Client: A tryptophan lines a pocket of aromatic and acidic side chains in my target, rat di-N-acetylchitobiase (Ctbs).

The target sequence is: EDCPCSEASLCRPIRHHRDFEVFVFDVGQKTWKSYDWSQITTVAVFGKYDSELMCYAHSKGARVVLKGDVALKDIINPTFRASWIAQKVALAKAQHMDGINIDIEQEVDCSSPEYEALTALVRETTEGFHREIEGSQVTFDVAWSPKGIDKRCYNYTGIADACDFLFVMSYDEQSQIWSECIAAANAPYNQTLTGYGDYLRMGISPRKLVMGIPWYGYDYICLNLSKDDVCAIAKVPFRGAPCSDAAGHQVPYRVIMKQVNSSVSGSQWNQDQQAPYYNYKDPTGRLHQVWYDNPRSISLKAAFVKHYGLRGIGMWNANCLDYSDDALAREQTEEMWGALRPRL

My starting nanobody is: QLQLVESGGGLVQPGGSLRLSCEASGFTFSSYYMGWYRQAPGKQRELVAYITSGGDTYYADSVKGRFTISRDNAKNTVYLQMNSLRPEDTAIYYCAQEIRHSHWSPERYWGKGTPVTVSS

Co-folded model of the target and the binder:
């Protein structure tokens, strides 16, 4: 239990309550010193453990939480669940962490034992962490809607009750395309809001919901690009849908910002989806359409978070911005962090 | 800790066959979809095939009927049997965990790749 920080107090658990969360994911690219620590309340470490990050986050009063993943087949066994939880609690103590973000995204059939086992895992994890680490935070990542997205038949109300709050992955909303196989927004505004309506109608408190924002977009090859900017994409089925965003690939915001000004179209705004996109031609002559989120689209969502009293906002992932000293990069990065703040 | 190690690539004549293997560690292999992608020089990486946790398969039109994806959950291994190879199949072939990602870093998505050259 040696404390790697400059002061022993930086290894103590974060115990204070936060009324509003700014929940960020770090994937280990050594950019964390440049994050906007005036906002951050929790960092979920999805990269390699970095004691300097832990110390720095604690010096700013922010929680640092473990990544929690485990196979669904294994968690059916309650003895396995107990052992896994004990291991994660022990790891959190050894690394001076403040909890765990459970990120299980595999499909679950409604009639399977995994349905009940998943809720039991979340509840038992929360009980174990709260008992062993005072003030600890246990969270679970959920799909943008509780309506069977990606064949995830989860007990969303039971899971919400069982943990401190849900991180709602309000992105990858084209994972199942049931209509025309075309490129579209990663997080279309009205569809995103519909997902929150669905969670709230189930009786889940808005104080249990943190909105997750994508700081990445999707780049699609267009098999055909119409005059109305409709980009037909390859048919790649996913979890029962005939088309999906697997026809494209994820691109971080920093790459998008370097490309957009030299693109064929420049940045365009789609009013129906309230999201930006652009078209470009690759070196082989193929047309692409890129959909992303920018300060404008994010600000609309931050306003929704404030209006409905949600627990907070966050993003996948904090390493997607350009943290270099370049003046344009600094401005763009500041605007992205600033967009998370609700406007008056 | 997640590792994907591809093998089985090489030089082959048109019409020939190769069998690629990808050994996985650091996650529970049987719970995940697995895929094969390829990247030819000067081109973007493209999906070739994937296999679900339940064993259902998908193939890109360019390889359908010639390539077969399979998995051996006991060995944590996914395979790509490539038959009737053509020069346009020349690429570096990459194994991937899951064909798309909510909380997956692009830097941890791929194996190192195994080169396949189909010489005319």
């Amino acid at each position: 239990e040696d404390c790697p920080c400059s002061e022993a107090s930086l290894c103590r658990p974060i115990r204070h309550h936060r009324d509003f969360e700014v929940f960020v994911f770090d994937v280990g690219q050594k950019t964390w010193k440049s994050y906007d620590w005036s906002q951050i309340t929790t960092v979920a470490v999805f990269g390699k453990y970095d004691s300097e990050l832990m110390c720095y986050a604690h010096s700013k009063g922010a929680r640092v939480v473990l990544k929690g993943d485990v196979a669904l087949k294994d968690i059916i066994n309650p003895t396995f669940r107990a052992s896994w939880i004990a291991q994660k609690v022990a790891l959190a103590k050894a690394q001076h962490m403040d909890g765990i973000n459970i990120d299980i995204e595999q499909e679950v059939d409604c009639s399977s034992p995994e349905y009940e086992a998943l809720t039991a895992l979340v509840r038992e994890t929360t009980e174990g962490f709260h008992r062993e680490i005072e003030g600890s935070q246990v969270t679970f990542d959920v799909a943008w809607s509780p309506k069977g997205i990606d064949k995830r038949c989860y007990n969303y109300t039971g899971i919400a009750d069982a943990c401190d709050f849900l991180f709602v992955m309000s992105y990858d909303e084209q994972s199942q395309i049931w209509s025309e196989c075309i490129a579209a927004a990663n997080a279309p505004y009205n569809q995103t809001l519909t997902g929150y309506g669905d969670y709230l109608r189930m009786g889940i408190s808005p104080r249990k919901l943190v909105m997750g924002i994508p700081w990445y977009g999707y780049d699609y090859i267009c098999l055909n690009l119409s005059k109305d900017d409709v980009c037909a994409i390859a048919k790649v089925p996913f979890r029962g849908a005939p088309c999906s965003d697997a026809a494209g690939h994820q691109v971080p915001y920093r790459v998008i910002m370097k490309q957009v000004n030299s693109s064929v179209s420049g940045s365009q705004w789609n009013q129906d989806q309230q999201a930006p996109y652009y078209n470009y031609k690759d070196p082989t002559g193929r047309l692409h359409q890129v959909w992303y989120d920018n300060p404008r689209s994010i600000s609309l969502k931050a306003a929704f978070v404030k209006h409905y009293g949600l627990r907070g906002i966050g993003m996948w992932n904090a390493n997607c911005l350009d943290y270099s000293d370049d003046a344009l990069a600094r401005e763009q990065t500041e605007e992205m962090w600033g967009a998370l703040r609700p406007r008056l | 800790q997640l590792q994907l190690v591809e093998s089985g690539g090489g030089l082959v004549q048109p019409g020939g066959s190769l069998r690629l293997s990808c050994e996985a560690s650091g996650f529970t292999f049987s719970s995940y979809y697995m895929g094969w992608y390829r990247q030819a020089p000067g081109k973007q990486r493209e999906l070739v095939a994937y296999i679900t946790s339940g064993g259902d398969t998908y193939y890109a039109d360019s390889v359908k009927g010639r390539f077969t994806i399979s998995r051996d959950n006991a060995k944590n291994t996914v395979y790509l049997q490539m038959n009737s190879l053509r020069p346009e199949d020349t690429a570096i072939y990459y194994c991937a965990q899951e064909i798309r990602h909510s909380h997956w870093s692009p830097e941890r998505y791929w194996g190192k790749g195994t080169p396949v050259t189909v010489s005319s």

Consultant: Every structure and binding outcome here is computed rather than measured. Numbering is sequential along each chain, without an antibody scheme. That tryptophan is target W316, and the binder's CDR3 loop places H103 against it.

Client: Could S105I give the binder a tighter hold on the target?

Consultant: Yes, a far tighter hold is predicted. In CDR3, S105 only grazes target V27 and W316. Isoleucine rests against both and reaches target F46, so a branched hydrocarbon probably suits this oily patch better than a small hydroxyl. This design becomes the parent, the best so far, on which substitutions are built and judged.

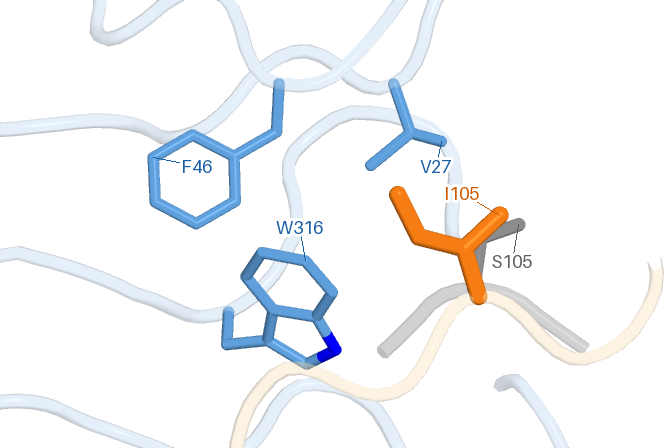
S105I beside target V27, F46 and W316, with the old side chain gray, the new one orange and target residues blue. In every panel, a dashed line is a polar contact in that particular model; the discussion ignores those that don't recur across predictions.

Client: True or false: compared with the parent, R100M changes binding very little.

Consultant: False; predicted binding deteriorates sharply. R100 in CDR3 forms salt bridges with target D150, D172 and D245. Methionine still touches target F238 and A246, but has no charge for those acids, which may explain why the binder shifts. The parent stays.

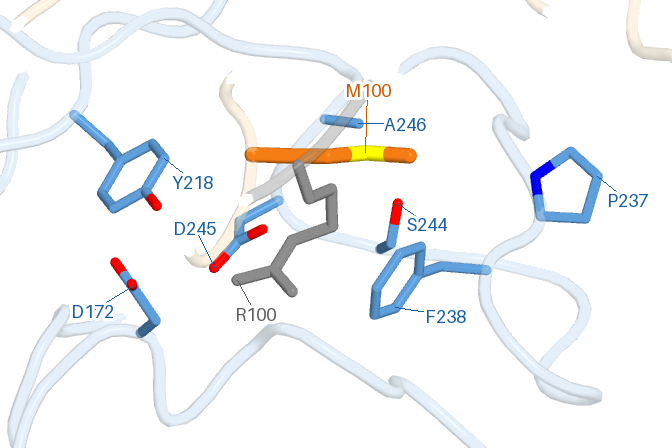
R100M near target D172, F238, D245 and A246.

Client: Assess whether I105W damages binding.

Consultant: It does; modelled binding suffers badly. Isoleucine fits against target V27, F46 and W316, whereas the tryptophan design cannot be placed reliably. The patch may lack room for so large a ring. I105 is kept.

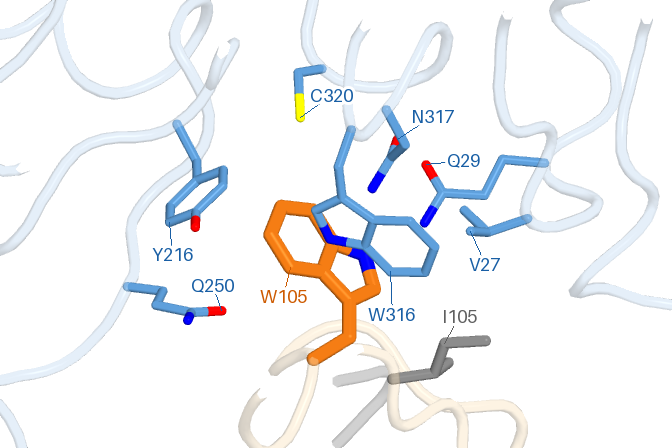
I105W near target V27, Q29 and W316.

Client: Does the H101R design gain or lose affinity compared with the parent?

Consultant: It gains predicted affinity. H101 in CDR3 merely leans on target E105. Arginine keeps that contact, forms salt bridges with target D69, D103 and E105, and hydrogen-bonds to the D103 backbone. Its reach and positive charge appear to suit this acidic cluster. H101R joins S105I in the parent.

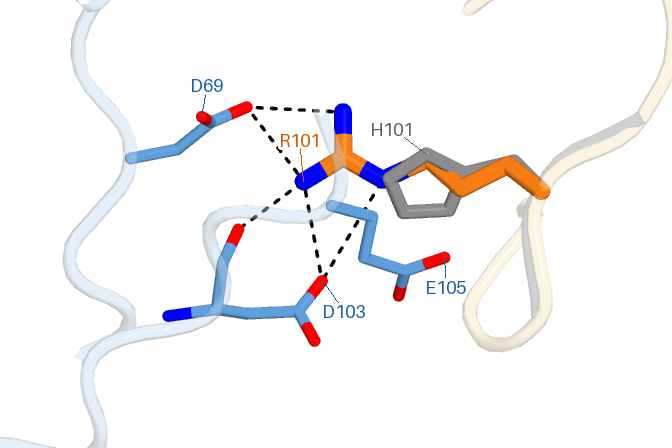
H101R beside target D69, D103 and E105.

Client: Is it true that Y50F/Q97A would leave binding unaffected?

Consultant: No, binding is expected to drop steeply. Y50 in CDR2 hydrogen-bonds to the backbone of target P237, while Q97 in CDR3 has no consistent target partner. Phenylalanine lacks the hydroxyl for that bond, but with paired substitutions and no dependable structure, neither can be blamed alone. Both are dropped.

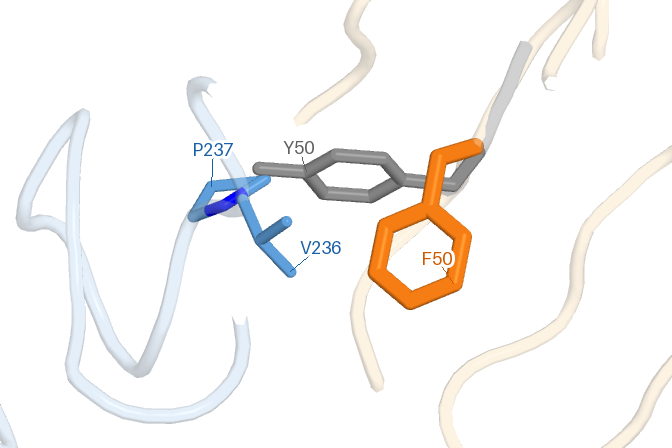
Y50F near target V236 and P237, with the old binder laid onto the new pose.

Client: Could W104S tighten the hold?

Consultant: No, the computed hold is much looser. W104 in CDR3 only brushes target W316, yet the serine design finds no convincing placement. So light a contact doesn't explain the loss; perhaps the large ring supports the loop's shape. W104 stays.

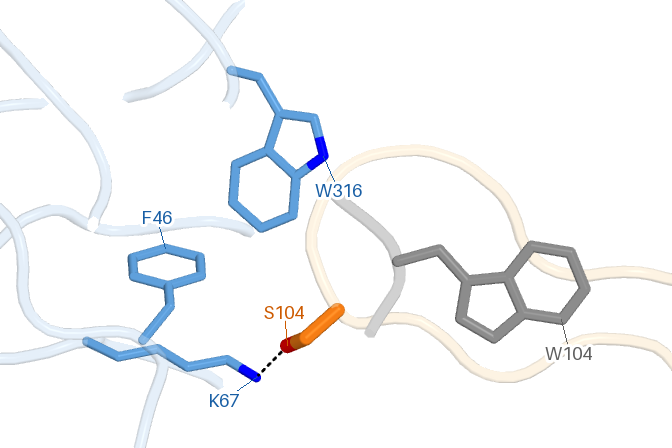
W104S near target F46, K67 and W316.

Client: True or false: S31A makes little difference to binding.

Consultant: False; binding deteriorates greatly in the prediction. S31 in CDR1 lightly touches target A71, K73 and Q106, and alanine settles against A71. Binder T28 loses target A71 and D74, although it and binder Y32 gain hydrogen bonds elsewhere. These exchanges don't clearly explain so large a drop. The parent keeps S31.

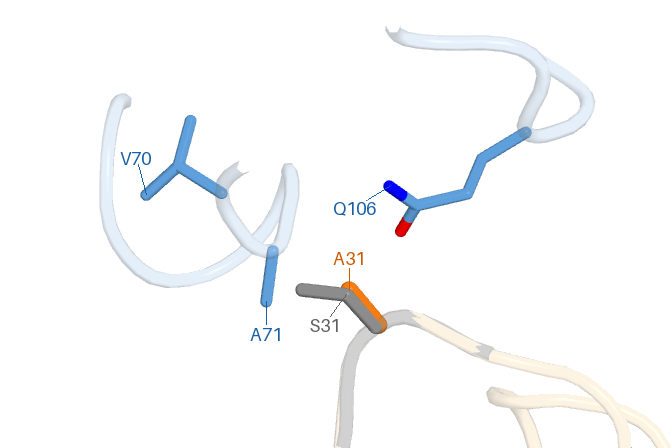
S31A near target V70, A71 and Q106, with the old binder overlaid on the new pose.

Client: Assess whether H103M harms binding.

Consultant: It does; predicted binding suffers. Binder H103 nestles among target F25, F46, F167, M169 and W316, hydrogen-bonding to target D103, D141 and Y171. Methionine lies against target Q250 instead. The pocket seems to need a compact ring with polar nitrogens, so H103 remains.

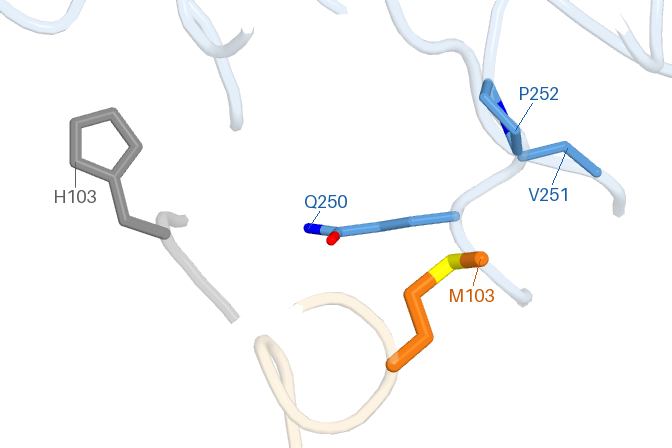
H103M near target Q250, V251 and P252, with the old binder overlaid on the new pose.

Client: Explain whether Q97R/R100W gains or loses affinity.

Consultant: It loses a great deal of predicted affinity. Binder Q97 has no steady contact to give up, but tryptophan cannot replace R100's salt bridges to target D150, D172 and D245. That would fit the R100M result, though the placement is uncertain and Q97R may contribute. The parent stands.

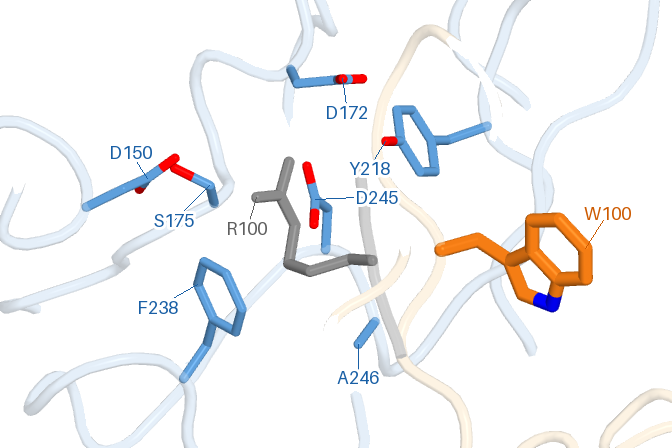
R100W near target D150, D172, F238 and D245.

Client: Is it true that Q97K/R108D would leave binding unaffected?

Consultant: No, binding is predicted to rise slightly. R108 in CDR3 hydrogen-bonds to the backbone of target F46 but sits near target K67, another positive charge. Aspartate forms a salt bridge with that lysine, while binder K97 just reaches target D69. Relieving repulsion plausibly helps, though neither substitution is tested alone. Both enter the parent.

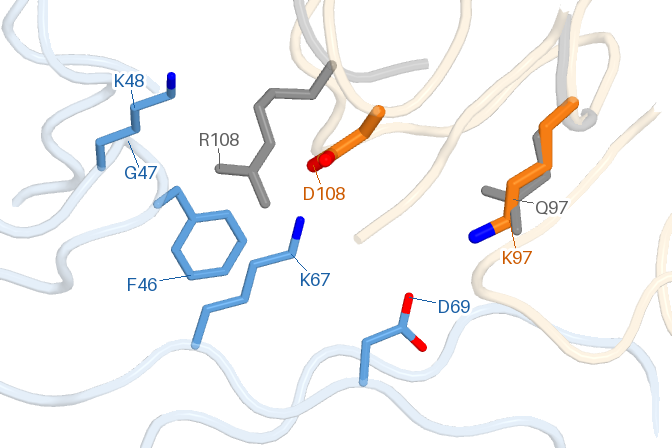
Q97K/R108D near target F46, K67 and D69.

Client: Could Y32F/Y33E give a tighter hold?

Consultant: No, the modelled hold stays similar. In CDR1, F32 lies against target A71 and Q106 as tyrosine does. Binder Y33 hydrogen-bonds to target E107 and touches F238; glutamate trades these for a salt bridge with target R239, possibly an even exchange. Neither is carried forward.

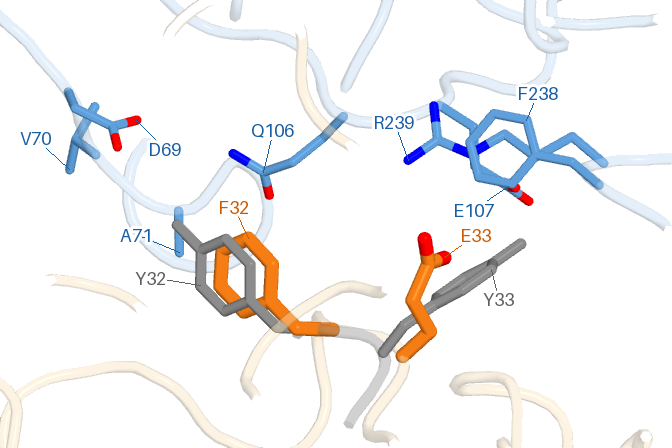
Y32F/Y33E near target A71, Q106, E107, F238 and R239.

Client: True or false: H103Y changes binding very little.

Consultant: False; computed binding deteriorates severely. Tyrosine sits outside histidine's pocket, against target H249 and Q250. The binder shifts, and its R100 loses the salt bridge to target D150. The larger ring probably cannot reproduce histidine's fit and hydrogen bonds. H103 stays.

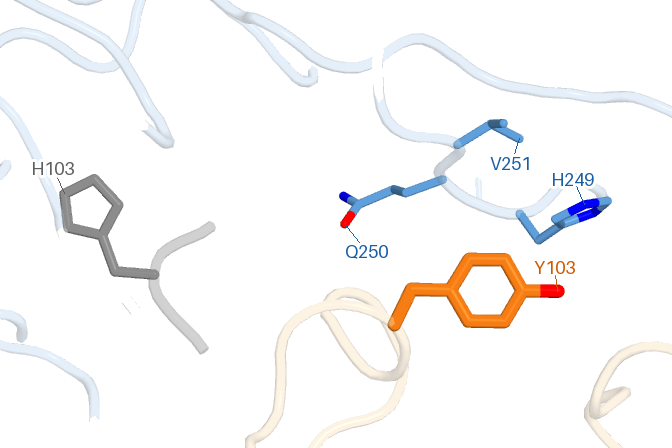
H103Y near target H249, Q250 and V251, with the old binder overlaid on the new pose.

Client: Assess whether Y58N/R101K damages binding.

Consultant: It doesn't; predicted binding is stable. In CDR2, Y58 touches target V236 and P237, and asparagine retains only P237. Binder K101 keeps arginine's salt bridges to target D69 and D103, though not to E105. Preserving the positive charge may be enough. The parent is unchanged.

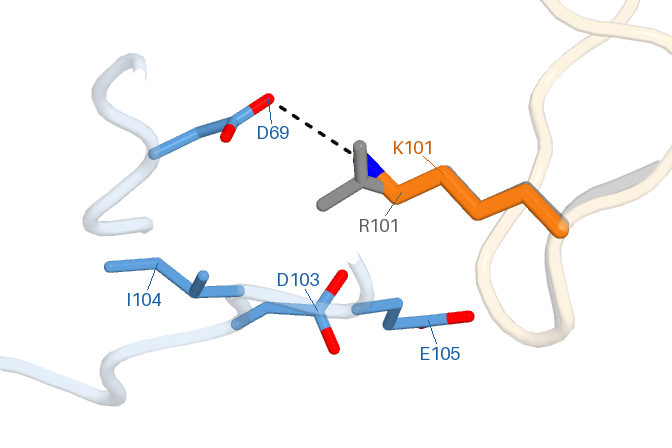
R101K beside target D69, D103 and E105.

Client: Does I99L gain or lose affinity?

Consultant: Neither; expected affinity is conserved. I99 in CDR3 rests on target F238, and leucine does too while also reaching target A246. This surface appears to accept either hydrophobic shape. The parent keeps I99.

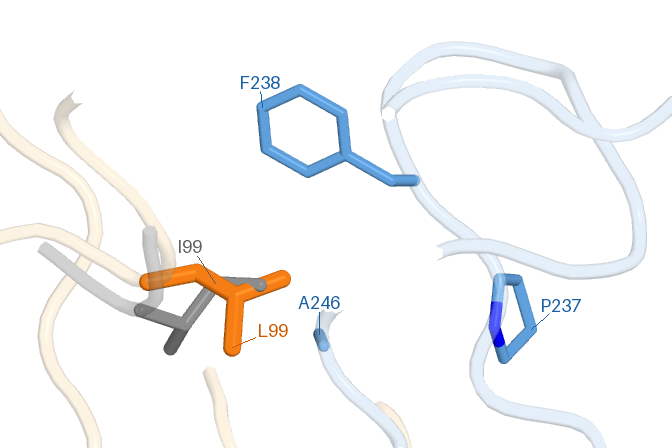
I99L near target P237, F238 and A246.

Client: Which design is best overall?

Consultant: Q97K/H101R/S105I/R108D, predicted to bind far better than the start. Its sequence is: QLQLVESGGGLVQPGGSLRLSCEASGFTFSSYYMGWYRQAPGKQRELVAYITSGGDTYYADSVKGRFTISRDNAKNTVYLQMNSLRPEDTAIYYCAKEIRRSHWIPEDYWGKGTPVTVSS

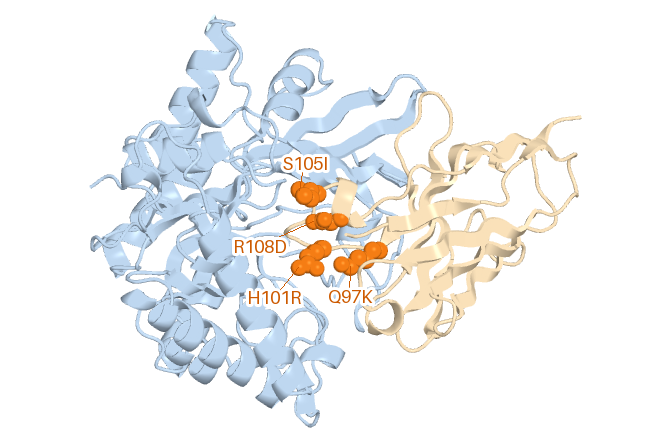
The whole final complex, target pale blue and binder pale orange, with side chains that differ from the start as orange spheres.

Client: What does this target want from a binder?

Consultant: The predictions favor an interface carried by CDR3: histidine at 103 for the aromatic, acidic pocket, arginine at 100 and a positive side chain at 101 for the acid clusters, and a medium-sized hydrophobic residue at 105. Aspartate at 108, facing target K67, may add a little alongside binder K97. Binder positions 32, 33, 58 and 99 tolerate the substitutions tried.

They also favor keeping binder S31, W104 and, less certainly, Y50. They weigh against removing the charge at 100, putting a bulky ring at 105, or replacing H103 with methionine or tyrosine.